Q: The target is the bacterial molybdopterin synthase sulfur carrier subunit: MKIFLKYFSIYRDRFQKEEATRDYPSASSIKEIFLSHFQEGEDVEKFLKYTRFAVNAEFVPIETILNEGDELVFIPPVSGG

The starting binder is an antibody Fv, numbered sequentially along each chain: VH: EVQLVESGGGLVQPGGSLRLSCAASGFTVSNSAMSWVRQAPGKGLEWVSVIYTRGSIHYADSVKGRFTISRHNSKNTLYLQMNSLRAEDTAVYYCARTLLLGLVWGQGTTVTVSS VL: DIVMTQSPSFLSASVGDRVTITCRASQGITDILAWYQQKPGKAPKLLIYAGDDLQSGVPSRFSGSGSGTEFTLTISSLQPEDFATYYCQQGGDDPPWTFGQGTKLEIK

A model of the two together, with the target as the first chain:
């Protein structure tokens, strides 16, 4: 399943790119895709707590199952938060 | 290459109706959020409506109840049905591919609502 | 609705000048803010997305900065083709997505 990823703000800086195209297993959730961006043993709990997610420009729950060709964006918290 | 070509604009009297069309190429309309954005003569930009890939639809308060956004997936076309038109609906109407990080615009079609 | 207020609404400048346009949100927004350029009779064109990311094909003299409630568009050395109207747009939440009122940039 091909997914288009866009990175901005802290995620662009963290992953050192503005975009990626990645393949994931069919029926992958946003949570699975998001966690695949972190190394084993990383403390991801704050990222999971404060990050919002958008698929094809629509804000959706982290449990959302993606489809072929979807665009996924990780939305960091509002500045000052 | 992504292209969006609007059509269906024209002159119409107050209370009348028009249907705008937006023919898309270079991408599949059903796989993208799509919007209409308008610009009154000499004025700024106003978002009008969006249809998301999952079927959710939103309207600006100024058009809610009068305008209907829809798409025909096999024709790769977005529509805006405009009813009960008012003078303040006079604008250039743009079709836009709606990406979270920005809009990709068509060239616009002009709607004039005048007696 | 989040109100976006641009400053200035009108700006007169010369070729080679450094120009700054400010966009202020009525409440804190994510950094998902876009800047568009519009020339007369043309559709808007995306310049900057996510507050500071340059759209492909846009000259490097354009830059964006800011976060929260205040964002800026800077043109480091104004060129003849840069005389246009500029709009910001907030897009980091559910609709409605609102635009600034525009800044018309004219030749001095």
């Amino acid at each position: 399943m091909k997914i288009f990823l866009k990175y901005f703000s802290i995620y662009r800086d963290r992953f050192q790119k503005e975009e990626a195209t990645r393949d994931y297993p069919s029926a992958s959730s946003i949570k699975e895709i998001f966690l695949s961006h972190f190394q084993e043993g990383e403390d991801v709990e704050k990222f999971l707590k404060y990050t919002r997610f958008a698929v094809n420009a629509e804000f959706v729950p982290i449990e959302t199952i993606l489809n072929e060709g979807d665009e996924l964006v990780f939305i960091p918290p509002v500045s000052g938060g | 290459e992504v292209q969006l070509v609007e059509s269906g604009g024209g002159l119409v009297q107050p209370g009348g109706s028009l249907r705008l069309s937006c023919a898309a190429s270079g991408f599949t309309v059903s796989n993208s959020a799509m919007s209409w954005v308008r610009q009154a003569p000499g004025k700024g930009l106003e978002w009008v409506s969006v249809i998301y890939t999952r079927g959710s639809i939103h309207y600006a308060d100024s058009v809610k109840g009068r305008f209907t956004i829809s798409r025909h997936n096999s024709k790769n076309t977005l529509y805006l049905q405009m009813n009960s038109l008012r003078a303040e609906d006079t604008a250039v109407y743009y079709c836009a591919r709606t990406l979270l990080l920005g809009l990709v615009w068509g060239q616009g079609t002009t709607v004039t609502v005048s007696s | 609705d989040i109100v976006m207020t641009q400053s200035p609404s009108f700006l007169s400048a010369s070729v080679g000048d450094r120009v700054t346009i400010t966009c202020r949100a009525s409440q804190g927004i994510t950094d998902i803010l876009a800047w568009y350029q519009q020339k007369p009779g043309k559709a808007p064109k995306l310049l900057i997305y996510a507050g500071d990311d340059l759209q492909s094909g846009v000259p490097s003299r354009f830059s964006g900065s800011g976060s929260g409630t205040e964002f800026t568009l800077t043109i480091s050395s104004l060129q003849p083709e840069d005389f246009a109207t500029y709009y910001c747009q907030q897009g980091g939440d559910d609709p409605p997505w609102t635009f600034g009122q525009g800044t018309k940039l004219e030749i001095k």

How does it sit?

A: Every structure and binding effect here is predicted, not measured. Heavy-chain L100 rests on a hydrophobic patch formed by target A54, A57, F59, V73 and I75, while heavy-chain Y52, T53 and R54 meet target N56 to E58 and I65. The light chain covers target F8 and I75 and forms salt bridges with target R12 and R52.

Q: The first trial combines heavy-chain L103M, at a position with no steady target contact, and light-chain T30S, where threonine lies against target I75. Is the change favourable?

A: Yes, it is predicted to be, and the pair becomes the reference, the best design so far and the base for substitutions. Light-chain S30 brushes target F8, I75, P76 and V78, while heavy-chain M103 gains no steady contact. These contacts don't explain the gain.

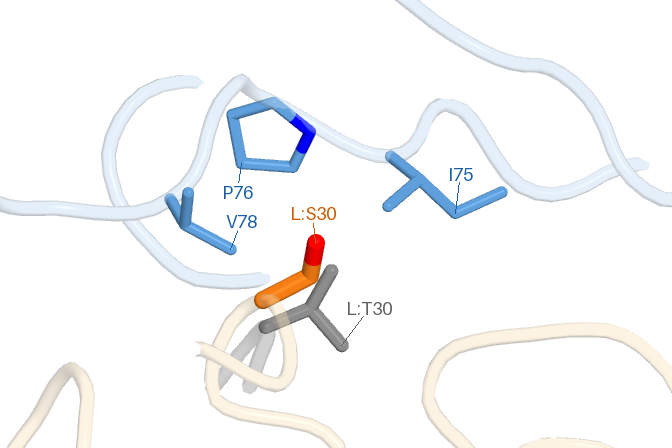
Light-chain T30S is shown with the old side chain gray, the new orange, and target I75, P76 and V78 blue. Only one of the repeated predictions is pictured each time, with dashes for its possible hydrogen bonds; the discussion ignores those that don't recur across predictions.

Q: Heavy-chain L99 grazes target A57, and heavy-chain M103 has no steady partner. Do L99A and M103K tighten or loosen the modelled complex?

A: They loosen it greatly. Heavy-chain A99 skims target A57 and E71, and light-chain D93 settles against target F59. Heavy-chain K103 stays off the target, but its charge might unsettle the binding loop.

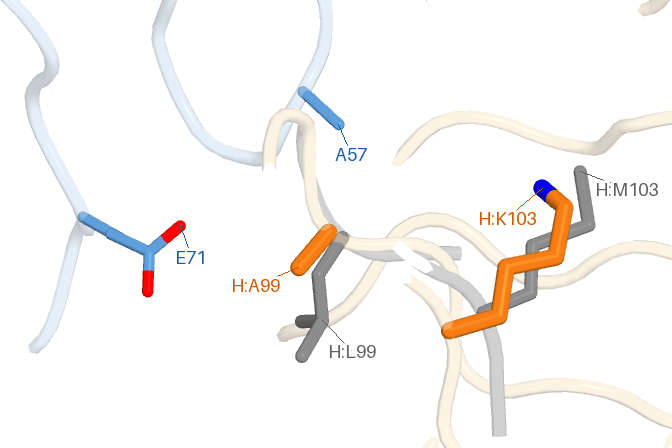
Heavy-chain L99A and M103K appear with target A57 and E71.

Q: Heavy-chain Y52 lies against target A57 and E58, heavy-chain S56 grazes E58, and light-chain D31 brushes target F8 and S9. Should Y52W, S56G and D31Y go into affinity maturation?

A: No; they seem to undermine predicted binding severely. No reliable pose emerges. Tryptophan may fit the tyrosine's site poorly, though any of the three could be responsible.

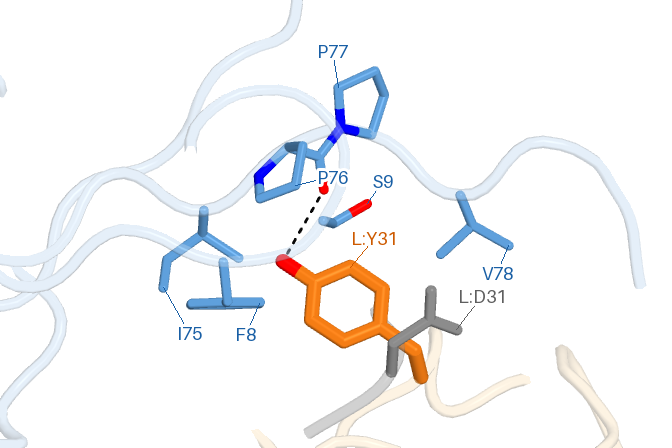
Light-chain D31Y appears with target F8, S9 and I75 to V78.

Q: Heavy-chain L100 covers the hydrophobic patch, and light-chain G91 just reaches target F59. True or false: L100P with G91D would favour binding.

A: False; the prediction strongly disfavours it and leaves the pose uncertain. Proline could distort the loop, and aspartate could bring an unpaired charge to a nonpolar surface.

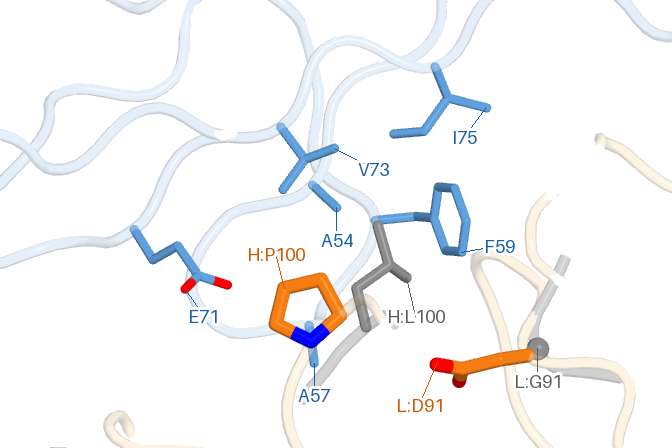
Heavy-chain L100P and light-chain G91D are laid onto the reference pose beside target A54, A57, F59 and V73.

Q: Heavy-chain L100F changes that same patch residue, alongside light-chain D93A and D94M, whose aspartates graze target F59. Does this favour binding or disfavour it?

A: It disfavours it in the model. Heavy-chain F100 adds target F8, and light-chain A93 rests on target F59, but light-chain M94 has no steady contact. Heavy-chain L101 and light-chain I32 both lose target F8, and I32 also loses target I75, so the larger ring may displace its neighbours.

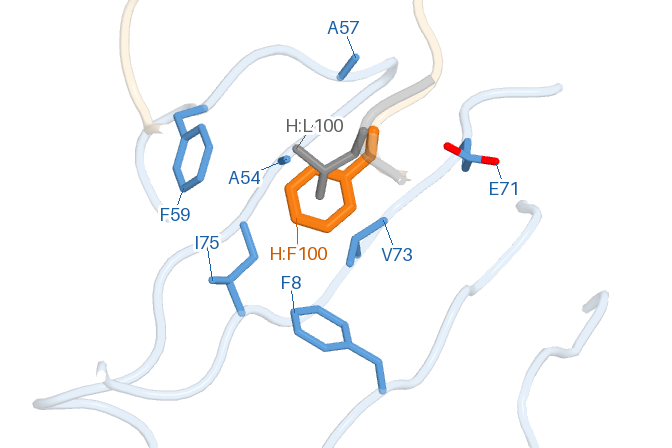
Heavy-chain L100F appears with target F8, F59, V73 and I75.

Q: Heavy-chain L101 touches target F8. Light-chain D53 forms a salt bridge with target R12 but sits near negatively charged target E18. What would you expect L101F and D53K to do to binding?

A: Probably strengthen it, and both enter the reference. Heavy-chain F101 spreads across target K6, F8 and V73, although light-chain A50 loses F8. Light-chain K53 lies against target E18, near the like charge of R12. Broader nonpolar coverage or relief of acidic repulsion could explain the gain.

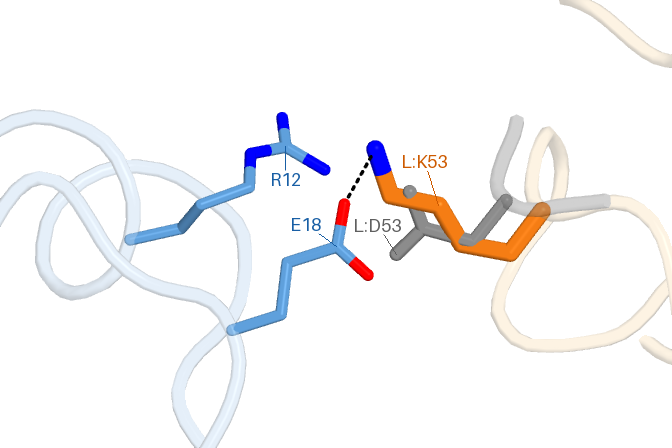
Light-chain D53K appears with target R12 and E18.

Q: Heavy-chain N31 lightly touches target N56, as light-chain D31 does target F8. Is N31R with D31E a favourable change?

A: It is predicted to be neutral, so the reference stays. Heavy-chain R31 skims target N56 and E68. Light-chain E31 hydrogen-bonds to the backbone of target S9, but light-chain I32 loses target I75, perhaps cancelling any benefit.

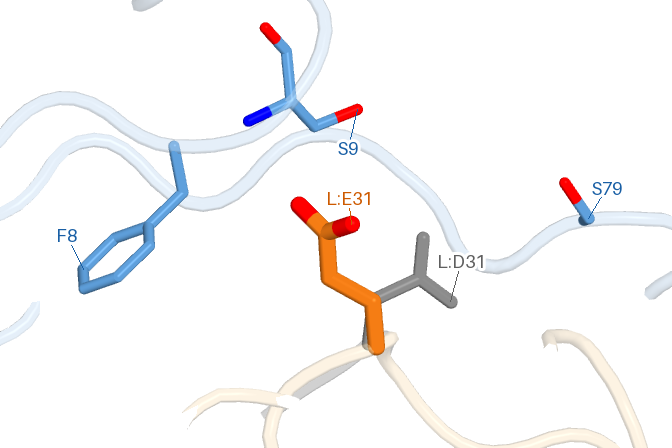
Light-chain D31E appears with target F8, S9 and S79.

Q: Heavy-chain Y52 rests on target A57 and E58, and light-chain G28 grazes target V78. Do Y52S and G28N tighten or loosen the modelled complex?

A: They loosen it sharply, leaving no dependable pose. Both trials replacing this tyrosine fare badly, suggesting its size suits the site, though neither changes it alone.

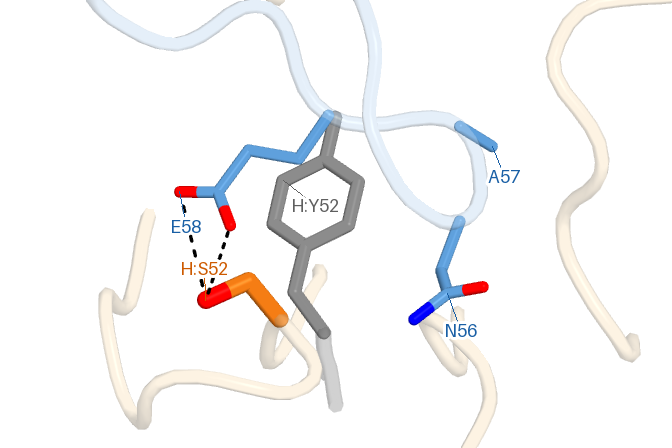
Heavy-chain Y52S appears with target N56, A57 and E58.

Q: Light-chain S30 brushes target I75 and V78, and light-chain G92 brushes target R52 and F59. Do S30N and G92L belong in affinity maturation?

A: No; predicted binding falls steeply. Light-chain N30 gains a hydrogen bond to the backbone of target P76, while the leucine adds no packing. The contacts don't explain the loss; the loop may need glycine's flexibility.

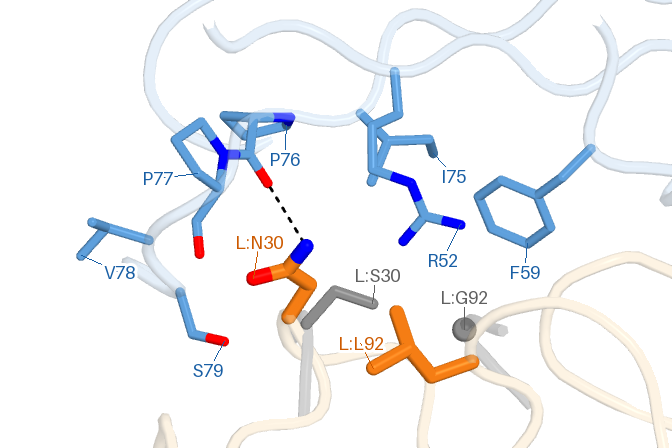
Light-chain S30N and G92L appear with target R52, F59 and P76.

Q: Heavy-chain L100 contacts target A54, A57, F59 and V73, and light-chain K53 lies against target E18. True or false: L100V with K53F would favour binding.

A: False; it is expected to disfavour binding heavily. Light-chain F53 meets target F8, R12 and E18, but heavy-chain V100 loses target A54 and F59. Valine may be too short to span the patch.

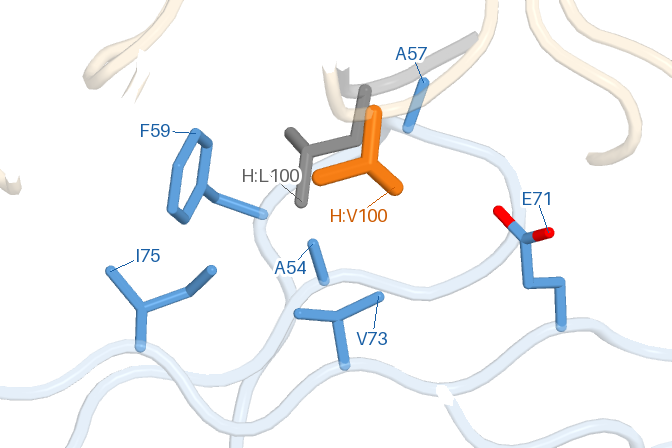
Heavy-chain L100V appears with target A54, A57, F59 and V73.

Q: Light-chain S30, G92 and D94 make only glancing contacts, among them target I75, V78 and F59. Do S30I, G92L and D94L favour binding or disfavour it?

A: They strongly disfavour it in the prediction. Light-chain I30 settles on target I75 and V78, but neither leucine gains a hold. Heavy-chain F101 loses target V73 and light-chain I32 loses target F8, so the added bulk may shift the fit.

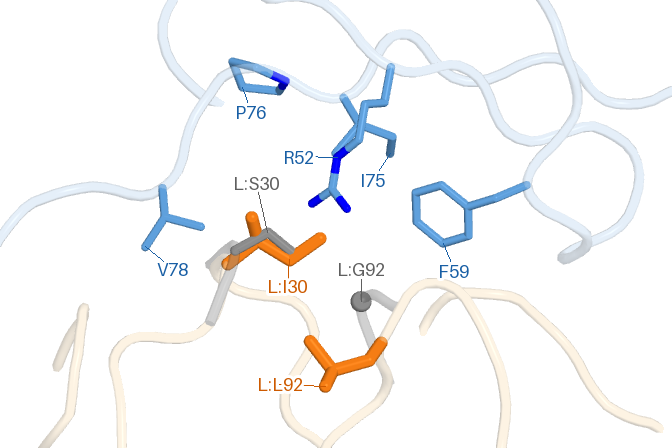
Light-chain S30I and G92L appear with target R52, F59, I75 and V78.

Q: Heavy-chain R54 hydrogen-bonds to the backbone of target I65 and pairs with target D70. Light-chain I32 covers target F8 and I75. What would you expect from R54H and I32V?

A: Probably much weaker binding, and the pose is unresolved. Histidine lacks arginine's reach and dependable charge, and valine offers less surface; either could matter.

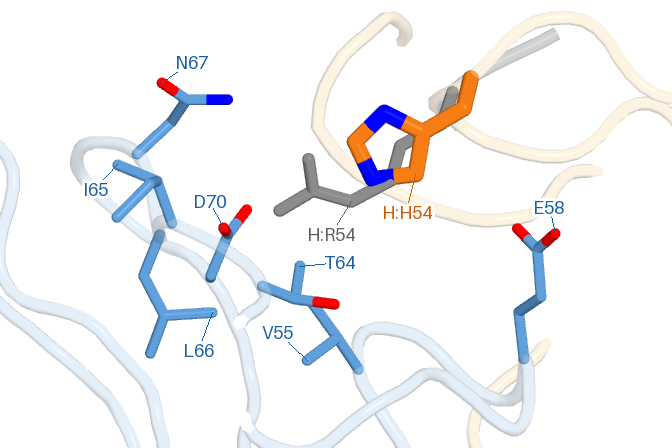
Heavy-chain R54H appears with target I65 and D70.

Q: Heavy-chain L99 grazes target A57, heavy-chain L100 covers the patch, and light-chain D52 forms a salt bridge with target R12. Are L99K, L100I and D52Y favourable together?

A: Yes, the prediction is favourable, and all three join the reference. Heavy-chain K99 forms a salt bridge with target E71, and heavy-chain I100 keeps leucine's contacts. Light-chain Y52 lies against target R12 and hydrogen-bonds to it. A new charge pair beside the patch plausibly helps, but no substitution is isolated.

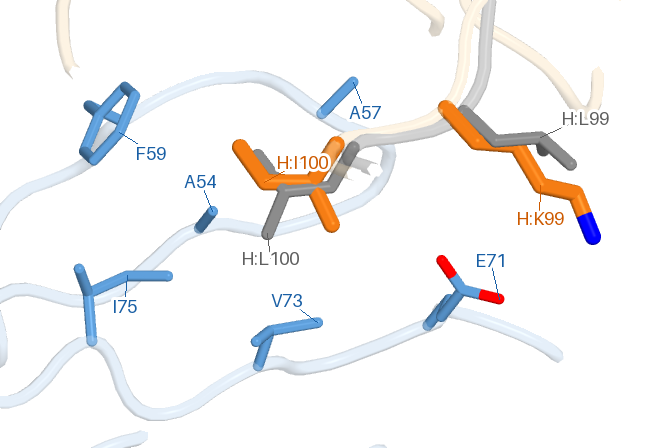
Heavy-chain L99K and L100I appear with target A57, F59, E71 and V73.

Q: Heavy-chain I100 now holds the patch, and light-chain D31 skims target F8 and S79. Do I100L and D31K favour binding or disfavour it?

A: They greatly disfavour modelled binding. Leucine adds target I75, and lysine grazes target G81. However, packing is lost between heavy-chain Y52 and target A57, light-chain I32 and target F8, and light-chain Y52 and target R12, suggesting a wider shift.

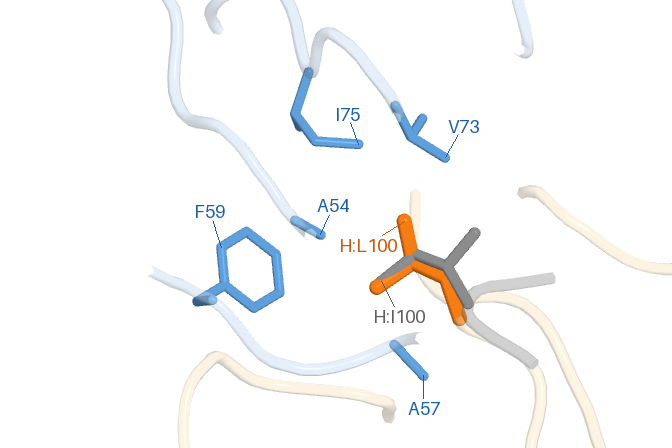
Heavy-chain I100L appears with target A54, F59, V73 and I75.

Q: Heavy-chain T53 touches and hydrogen-bonds to target N56. Does T53F, with heavy-chain I100L on the patch, tighten or loosen the modelled complex?

A: It loosens it greatly. Leucine again adds target I75, but phenylalanine meets target N56 without the hydrogen bond, and heavy-chain K99 loses target E71. Those polar losses may be responsible. Leucine serves in earlier references, so any cost it carries probably depends on its neighbours.

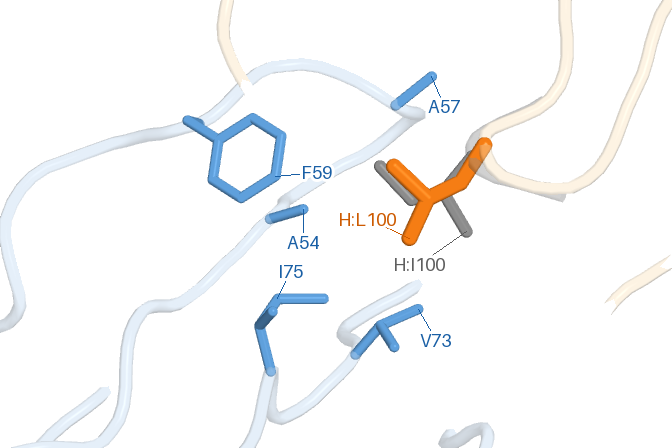
Heavy-chain I100L is drawn among target A54, A57, F59, V73 and I75.

Q: Light-chain G91 and D94 each brush target F59. Should G91S and D94P go into affinity maturation?

A: No; they seem to undermine predicted binding. Serine still grazes target F59, while proline has no steady contact. Light-chain S30 and the backbone of light-chain G92 lose the hydrogen bonds they make to target R52 in the reference, perhaps because the loop changes shape.

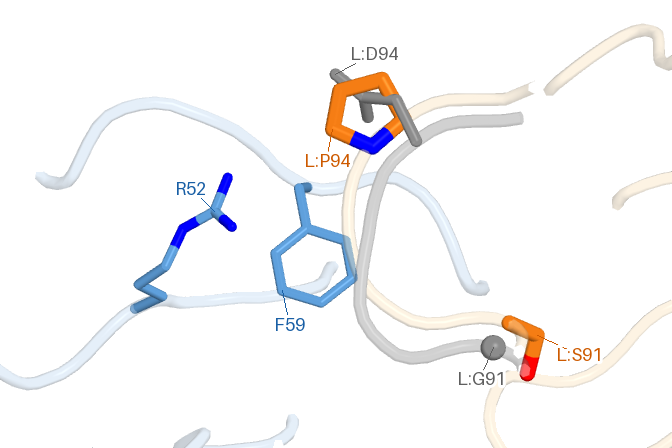
Light-chain G91S and D94P appear with target R52 and F59.

Q: Heavy-chain R54 holds target I65 and D70, and the backbone of light-chain G92 bonds to target R52. True or false: R54G with G92R would favour binding.

A: False; computed binding is far worse. Glycine gives up both of the arginine's interactions, and light-chain R92 brings positive charge close to target R52. Both plausibly hurt.

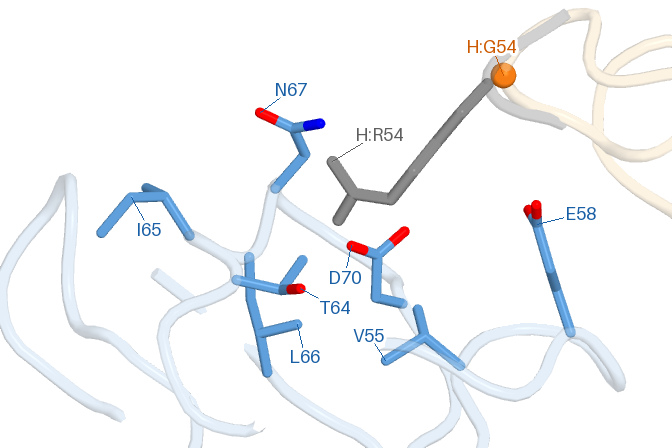
Heavy-chain R54G appears with target I65 and D70.

Q: Which design is best overall?

A: The one carrying heavy-chain L99K, L100I, L101F and L103M with light-chain T30S, D52Y and D53K. Its interface is confidently modelled, and its predicted binding is far better than at the start.

Its sequence is: VH: EVQLVESGGGLVQPGGSLRLSCAASGFTVSNSAMSWVRQAPGKGLEWVSVIYTRGSIHYADSVKGRFTISRHNSKNTLYLQMNSLRAEDTAVYYCARTKIFGMVWGQGTTVTVSS VL: DIVMTQSPSFLSASVGDRVTITCRASQGISDILAWYQQKPGKAPKLLIYAGYKLQSGVPSRFSGSGSGTEFTLTISSLQPEDFATYYCQQGGDDPPWTFGQGTKLEIK

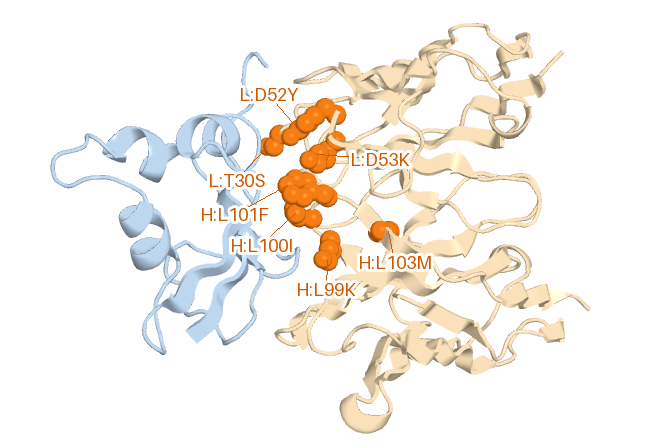
The final complex shows the target in pale blue and the binder in pale orange, with substituted side chains as orange spheres.

Q: What does this target want from a binder?

A: The predictions favour a closely fitted nonpolar centre: heavy-chain I100 on target A54, A57, F59 and V73, aromatic heavy-chain F101 on target F8 and V73, and light-chain I32 on target F8 and I75. Heavy-chain Y52 adds a ring against target A57 and E58.

Around that centre they favour matched polar partners. Positive heavy-chain R54, heavy-chain K99 and light-chain K53 meet target D70, E71 and E18 respectively. Heavy-chain T53 hydrogen-bonds to target N56, and light-chain Y52 to target R12. Light-chain S30, G92 and D93 hold target R52.

Since the substitutions come in groups, individual cautions are inferences. The predictions argue against proline, valine or phenylalanine at heavy-chain 100, replacing heavy-chain 52 to 54, and enlarging light-chain S30, G91 or G92. An extra contact tends not to help when several established ones are lost.